Scientist: The target is an ankyrin repeat domain-containing protein from the Terrabacteria group.

Target sequence, possibly a single domain: MNNKKRYPVLHTEEEIIQRLCFLIINKNTAEFEYRLNQGIDPNIKVEGTPILMIASQFSLIDIEDKRAFEIVQLLLRYGANPLETDLTGKNAIDLLLTESEKEEKQLQSLFPSFIPYQKREILSHVI

Starting nanobody, numbered sequentially along the chain: EVQLVESGGGLVQAGGSLRLSCVASGIPLGSFILAWYRQPPGNERDWVATILNSVTKYADSVKGRFTVSRDNAKNTLYLQMNSLEPEDTATYYCWDQKNNIWGQGTLVTVSS

Co-folded model of the target and the binder:
């Protein structure tokens, strides 16, 4: 058992934000889950934007890299609210609709039951 | 309406430095995932660097030579390029991932 690697303690909201952004960019799902399990607020905002929206935007850069979307799934599992809005009034659902609407309409015309996996996952967390 | 305008490109000798600027209008620059890409002549666009809040990440080919930064007061994203090599010759674009908008690009030519 290798217990030599411990994650640093984070004391301020600024330190938390910086670390979460670092974990998102580097797709470090293991430490991200550890931080959420330690009680970091999954609804934290970075300059007014919910961390869920940031993670969702990043996952769209490489839709085939599952680690980026795993961070989105972790946030949702720990209670991130996909209806929280940024400073323009948009939320994570609005982001996904905007990014894939044209492609989604094309696919739905050929395969009527198609919905992008990421959109379907986020929507399953809305009551 | 959001616009991104790159500037600062030009001709430079190998080993030299350039600082590129990307000025954003219509939205505050601090809105999130901002990136630099480059398109070498006859090739696809390649990712160069990303900035999210204060956290940066770089492609292996530019790590240690390029630095991305921003100035929120000037609504500007910067790319400082040091130790330039002929392989860095490309049109450089800034990208706002949230709005999926690109600038028009600024050409960097590195001569040996």
């Amino acid at each position: 058992m290798n217990n030599k690697k411990r994650y640093p303690v984070l004391h301020t909201e600024e330190e938390i934000i910086q670390r979460l952004c670092f974990l998102i960019i580097n797709k470090n799902t293991a430490e991200f889950e550890y931080r959420l399990n330690q009680g970091i607020d999954p609804n934290i905002k970075v300059e007014g934007t919910p961390i869920l929206m940031i993670a969702s935007q990043f996952s769209l850069i490489d839709i085939e890299d599952k680690r980026a979307f795993e961070i989105v799934q972790l946030l949702l599992r720990y209670g991130a609210n996909p209806l929280e809005t940024d400073l323009t009034g948009k939320n994570a659902i609005d982001l996904l609709l905007t990014e894939s609407e044209k492609e989604e309409k094309q696919l739905q015309s050929l395969f009527p039951s198609f919905i992008p996996y990421q959109k379907r996952e986020i929507l399953s967390h809305v009551i | 309406e959001v616009q991104l305008v790159e500037s600062g490109g030009g001709l430079v000798q190998a080993g030299g430095s350039l600082r590129l600027s990307c000025v954003a209008s219509g939205i505050p620059l601090g809105s999130f995932i901002l990136a630099w890409y480059r398109q070498p002549p006859g090739n696809e666009r390649d990712w160069v660097a990303t900035i999210l809040n204060s956290v940066t990440k770089y492609a292996d080919s530019v790590k240690g030579r390029f630095t991305v930064s921003r100035d929120n007061a000037k609504n500007t994203l910067y790319l400082q390029m040091n130790s330039l090599e002929p392989e860095d010759t490309a049109t450089y674009y800034c990208w706002d991932q949230k709005n999926n908008i690109w600038g028009q690009g600024t050409l960097v030519t590195v001569s040996s």

Colleague: All the structures and binding effects here come from computation, not measurement.

Scientist: What happens with Lys98 to Phe, in the binder's CDR3?

Colleague: Computed binding goes down. Lys98 rests against the target's Gln57 and forms a salt bridge with its Asp86. The mutant cannot be placed reliably, but Phe has no charge to offer Asp86, so losing that pairing is a likely cost.

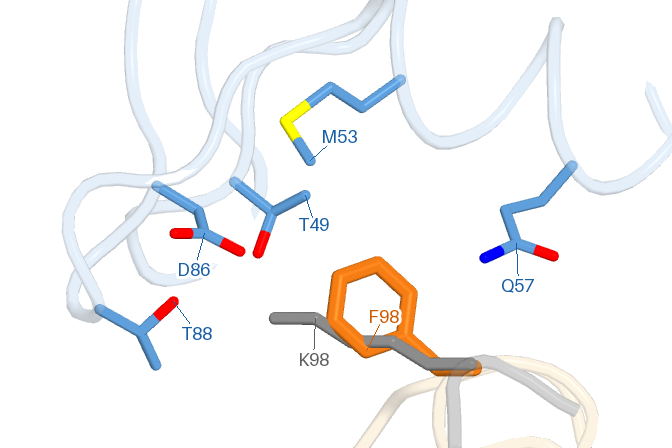
Lys98 to Phe, with the old side chain gray, the new one orange, and target residues including Gln57 and Asp86 blue. Throughout, dashed lines are the polar contacts of just the one model drawn; a bond that most other predictions lack is treated as absent in the text.

Scientist: And Val55 to Phe, in CDR2?

Colleague: That is predicted to destabilize the complex greatly. Val55 sits against a hydrophobic helical patch made of the target's Cys21, Phe22 and Ile25. Where the new ring would go is uncertain; it may be too bulky for a spot that accommodates compact Val.

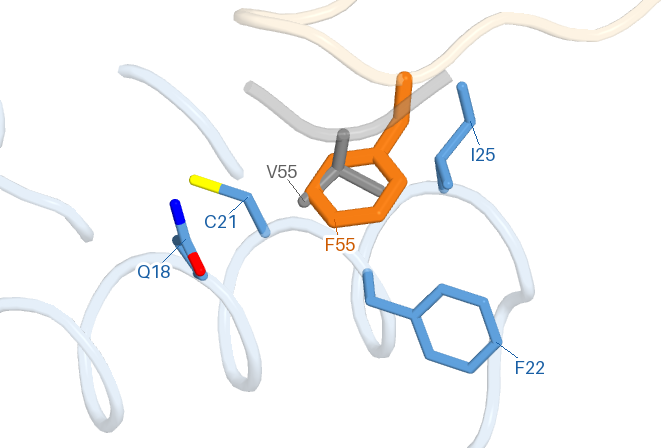
Val55 to Phe, beside target Gln18, Cys21, Phe22 and Ile25.

Scientist: How does Asn53 to Leu fare, in the same loop?

Colleague: It lowers computed binding. Asn53 touches Val46 in a target loop. Leu might seem a natural partner for Val, but the mutant has no dependable bound structure. Perhaps the polar amide suits this spot, which also lies near the target's Glu47.

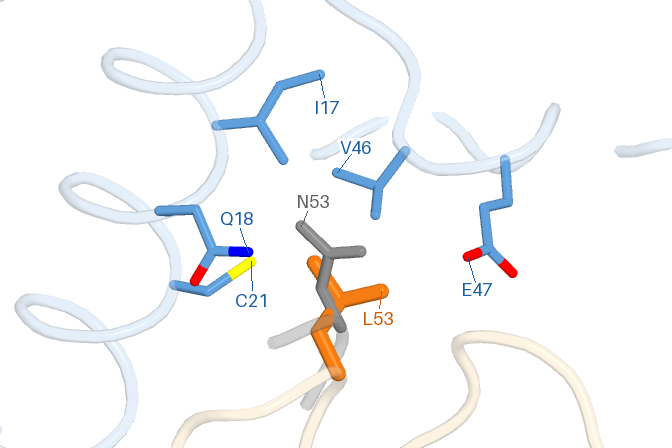
Asn53 to Leu, near target Gln18, Cys21, Val46 and Glu47.

Scientist: What about its neighbor, Leu52 to Arg?

Colleague: Computed binding drops sharply. Leu52 nestles among the target's Cys21, Ile25 and Ile54. Arg's contacts are unresolved, but burying a charge among those nonpolar side chains would probably mean shedding water without gaining a compensating partner.

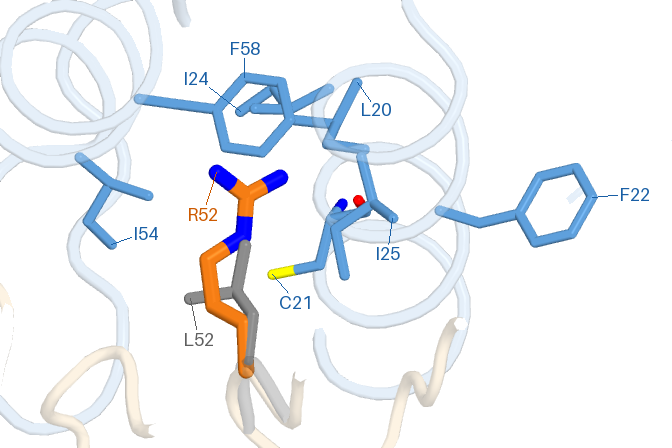
Leu52 to Arg, overlaid on the parent pose near target Cys21, Ile25 and Ile54.

Scientist: Back at position 53, what does Asn53 to Lys do?

Colleague: It is predicted to destabilize the complex. Whether Lys keeps Asn's contact with the target's Val46 is unclear, and the acidic Glu47 nearby is apparently not enough to favor it. With both Leu and Lys faring worse, a short, neutral, polar side chain may fit best.

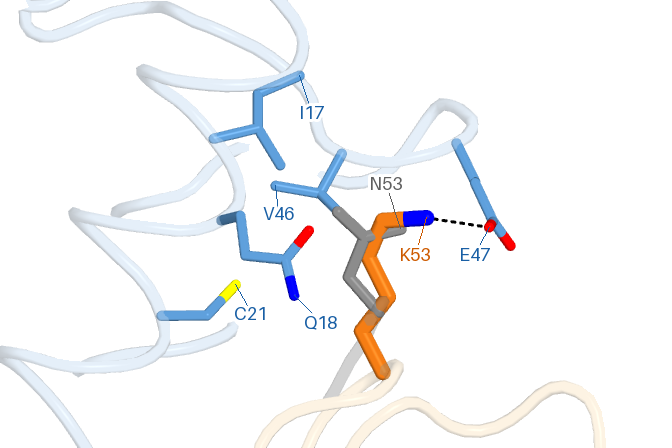
Asn53 to Lys, near target Ile17, Gln18, Val46 and Glu47.

Scientist: And Lys98 to Arg, in CDR3?

Colleague: Computed binding goes up, and this mutant becomes the parent sequence. Arg keeps the contact with the target's Gln57 and the salt bridge to Asp86, while adding a hydrogen bond to Thr88. Its broad guanidinium group can serve both loop residues at once, which plausibly explains the gain. Elsewhere, the binder's Asn53 gains a hydrogen bond to the target's Glu47.

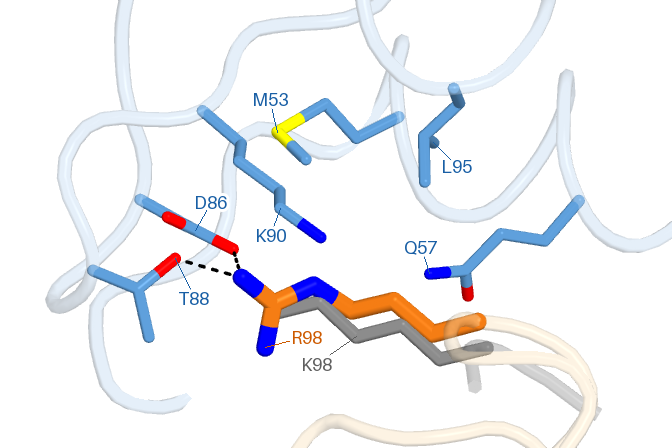
Lys98 to Arg, beside target Gln57, Asp86, Thr88 and Leu95.

Scientist: Suppose Gly30 to Arg and Ser31 to Ile in CDR1 come with Leu52 to Met and Ser54 to Arg in CDR2?

Colleague: Together they are predicted to destabilize the complex severely. In the parent sequence, Ser31 and Ser54 hydrogen-bond to the target's Thr49 and Gln18 respectively, Gly30 grazes its Glu47, and Leu52 occupies the hydrophobic patch. Added bulk could disturb this fit, but no trustworthy arrangement emerges, and no single mutation can be blamed.

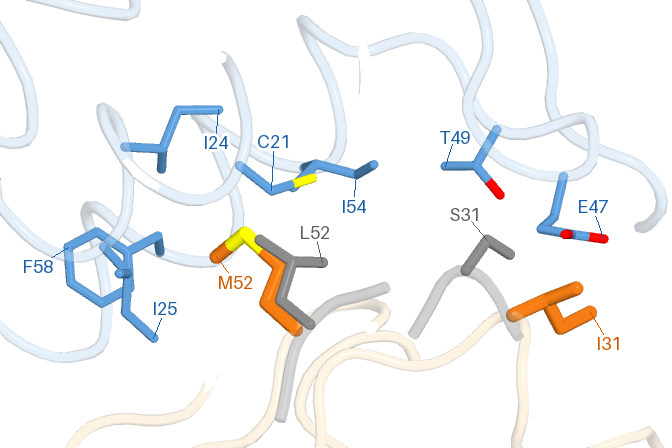
Leu52 to Met and Ser31 to Ile, with target Cys21, Ile25, Glu47 and Thr49.

Scientist: What does Ser31 to Asp do by itself?

Colleague: Computed binding falls steeply. Besides bonding to the target's Thr49, Ser31 lies against its Glu47. The mutant's geometry is uncertain, but replacing a small hydroxyl with a carboxylate beside another negative charge could well cause repulsion.

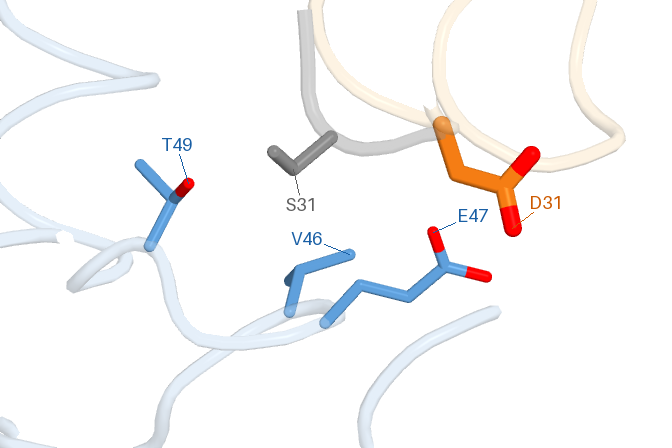
Ser31 to Asp, beside target Val46, Glu47 and Thr49.

Scientist: How about Lys57 to Phe, in CDR2?

Colleague: A large destabilization of the complex is predicted. Lys57 leans on the target's Ile25, a contact Phe might also seem able to make. With no reliable placement for the mutant, the contacts don't explain the loss.

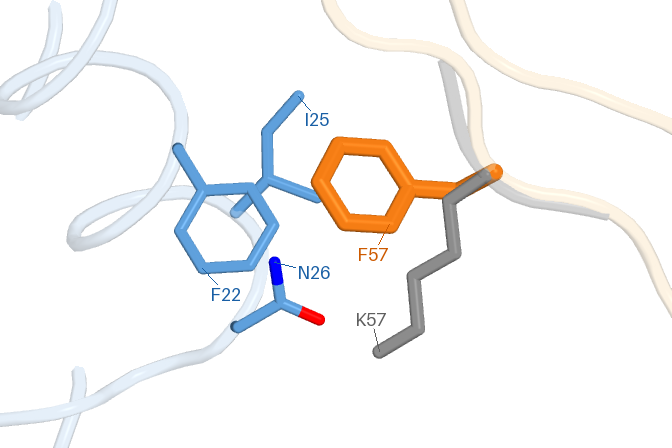
Lys57 to Phe, overlaid on the parent pose near target Phe22, Ile25 and Asn26.

Scientist: And Leu52 to Glu?

Colleague: Computed binding goes far down. Leu's partners on the target, Cys21, Ile25 and Ile54, offer a carboxylate little. The new contacts can't be read, but since either charge does badly here, the patch seems to need a nonpolar side chain.

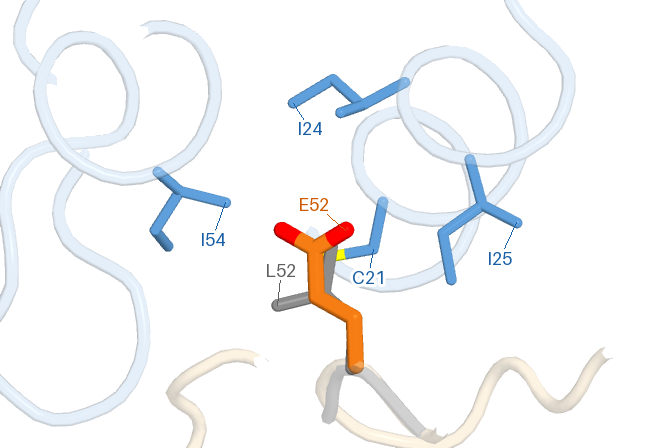
Leu52 to Glu, overlaid on the parent pose near target Cys21, Ile25 and Ile54.

Scientist: What comes of Ile27 to Arg and Ser31 to Thr in CDR1, Ser54 to Asp in CDR2, and Asn99 to Ser in CDR3?

Colleague: The combination is predicted to destabilize the complex. Binder positions 27, 54 and 99 lose, respectively, packing against the target's Thr88, a hydrogen bond to Gln18 and a faint touch on Lys90. Thr31 only brushes the target's Thr49, where Ser made a hydrogen bond, and Asn53 loses its bond to the target's Glu47. The thinner interface probably accounts for the decline, though each mutation's share is unknown.

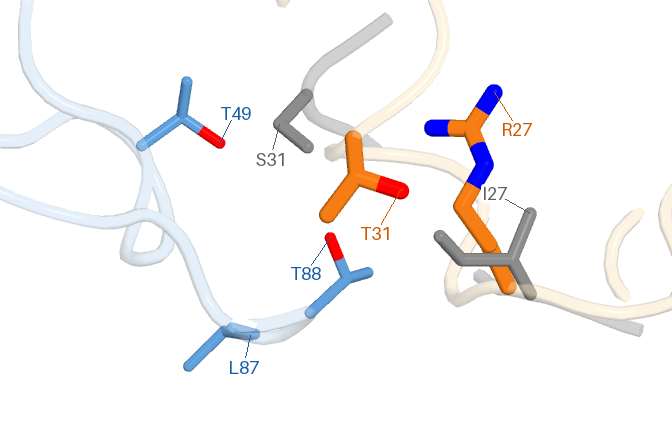
Ser31 to Thr and Ile27 to Arg, with the parent overlaid on the new pose near target Thr49, Leu87 and Thr88.

Scientist: What about Gln97 to Arg, in CDR3?

Colleague: This is predicted to stabilize the complex, so it joins Arg98 in the parent sequence. Gln97 lies against the target's Gln57 and Ile61. Arg retains both, reaches Leu60 as well, and hydrogen-bonds to the backbone of Gln57. Its longer chain seems useful for covering nonpolar surface while still donating a hydrogen bond.

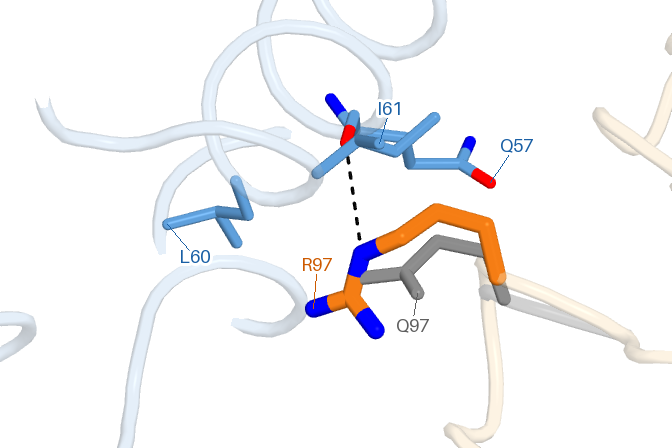
Gln97 to Arg, beside target Gln57, Leu60 and Ile61.

Scientist: Now take Ser54 to Tyr, Val55 to Ala and Lys57 to His in CDR2, plus Arg97 to Lys.

Colleague: Computed binding plunges. The original CDR2 residues collectively meet the target's Gln18, Cys21, Phe22 and Ile25, while Arg97 engages its Gln57, Leu60 and Ile61. Ala might underfill the hydrophobic patch and Lys might miss Arg's backbone bond, but the mutant's position is doubtful and the effects cannot be separated.

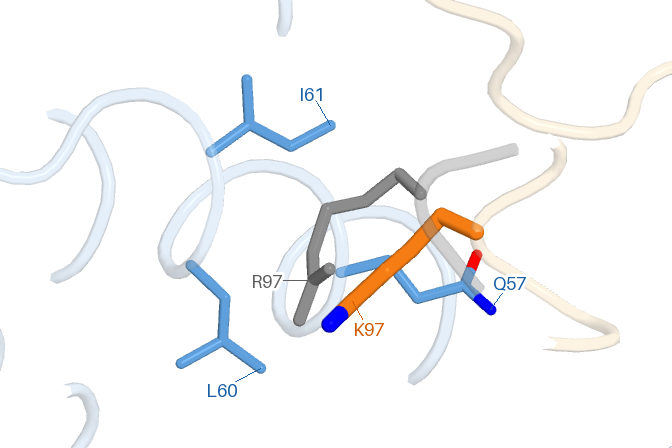
Arg97 to Lys, beside target Gln57, Leu60 and Ile61.

Scientist: And Thr50 to Glu and Leu52 to His in CDR2, with Arg97 to Leu and Arg98 to Asp in CDR3?

Colleague: That set is predicted to destabilize the complex heavily. Thr50 only skims the target's Ile25, but Leu52 and both arginines have substantial contacts. No credible binding mode appears. Asp98 might repel the target's Asp86, and His52 brings polarity to the hydrophobic patch, though neither cause is isolated.

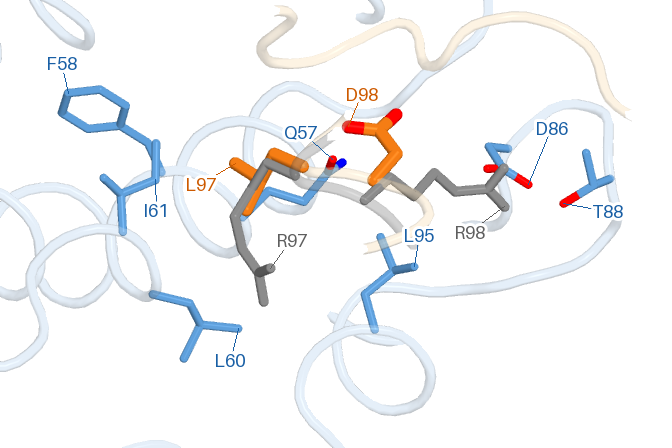
Arg97 to Leu and Arg98 to Asp, overlaid on the parent pose near target Gln57, Ile61, Asp86 and Thr88.

Scientist: What does Ser54 to Lys do, in CDR2?

Colleague: Computed binding is essentially unchanged, so the parent sequence keeps Ser. A hydrogen bond to the target's Gln18 gives way to a salt bridge with its Glu14, and the binder's Lys57 gains a hydrogen bond to the backbone of target Ile25. The gains and losses appear to balance.

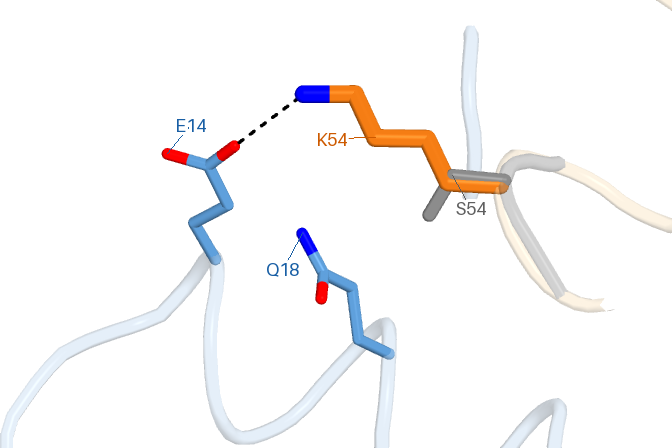
Ser54 to Lys, beside target Glu14 and Gln18.

Scientist: How about Pro28 to Thr, Leu29 to Phe and Ser31 to Gly in CDR1, along with Ser54 to Lys?

Colleague: Computed binding rises, and all four enter the parent sequence. Position 28 has no lasting target contact before or after, while Phe29 newly grazes the target's Glu47. Gly31 trades Ser's hydrogen bonds to target Thr49 and the Val46 backbone for light touches on those residues, Glu47 and Ile54. Lys54 pairs with the target's Glu14 and rests on Gln18, while the binder's Arg97 loses its backbone bond.

These contacts don't clearly explain the gain. Since Lys54 alone made little difference, a reshaped CDR1 may contribute, possibly in concert with it.

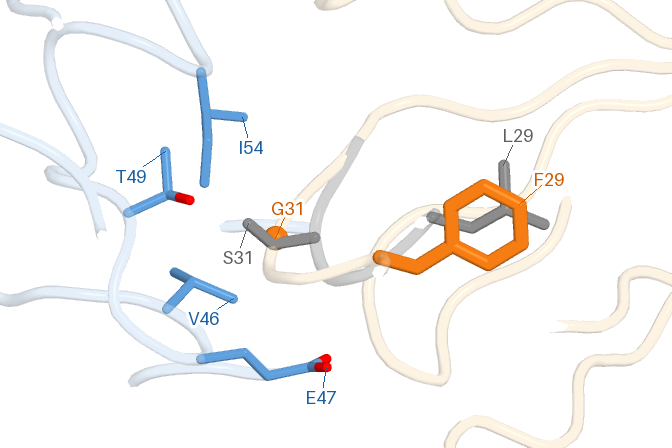
Ser31 to Gly and Leu29 to Phe, near target Val46, Glu47, Thr49 and Ile54.

Scientist: And Leu52 to Asn, in CDR2?

Colleague: It sends computed binding down sharply, so Leu stays. Leu52 still contacts the target's Cys21, Ile25 and Ile54, whereas Asn's placement is unsettled. Asn is roughly similar in shape and uncharged, which suggests that even neutral polarity suits this patch poorly.

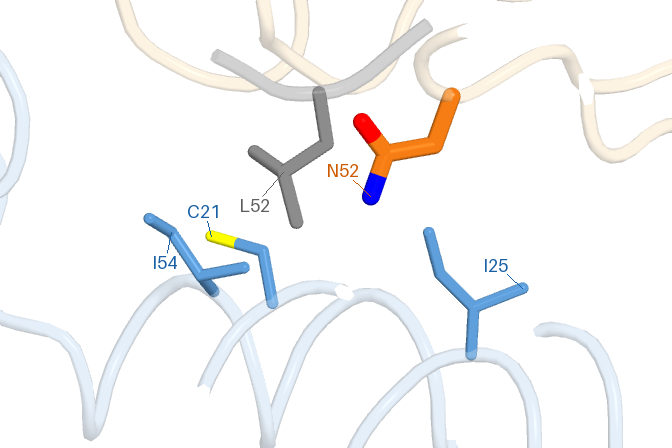
Leu52 to Asn, beside target Cys21, Ile25 and Ile54.

Scientist: Which design comes out best overall?

Colleague: The one carrying Pro28 to Thr, Leu29 to Phe, Ser31 to Gly, Ser54 to Lys, Gln97 to Arg and Lys98 to Arg. Its computed binding is far above the starting design's, and its interface is confidently predicted.

Its sequence is: EVQLVESGGGLVQAGGSLRLSCVASGITFGGFILAWYRQPPGNERDWVATILNKVTKYADSVKGRFTVSRDNAKNTLYLQMNSLEPEDTATYYCWDRRNNIWGQGTLVTVSS

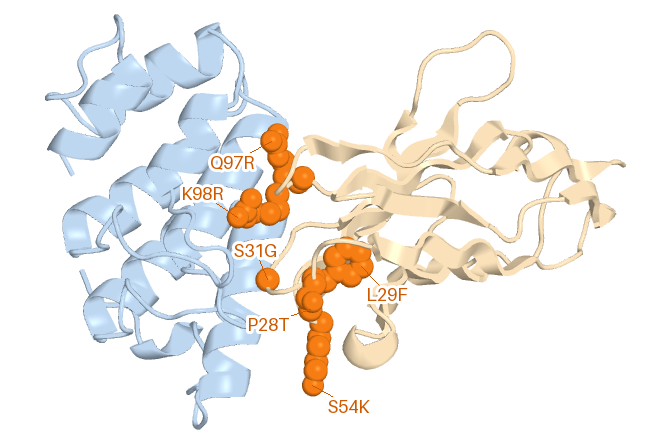
The whole final complex, with the target pale blue, the binder pale orange, and side chains that differ from the start as orange spheres.

Scientist: So what does this target want from a binder?

Colleague: The predictions favor moderately sized aliphatic side chains, Leu52 and Val55, on the target's hydrophobic patch around Cys21 and Ile25. In CDR3 they favor two arginines: Arg98 engages the target's Asp86 and Thr88, while Arg97 lies along its Gln57 and Ile61 and, in the best design, forms a salt bridge with Glu99.

Around these, they favor keeping Asn53 and Lys57, accept Ser or Lys at 54, and seem to prefer a small residue at 31. The binder's Ile33 and Trp95 add packing and its framework Arg70 pairs with the target's Glu47, though no mutant tests those three.

The predictions argue against charge or polarity at 52, Phe at 55 or 57, an acid at 31, and giving up the positive charge at 98.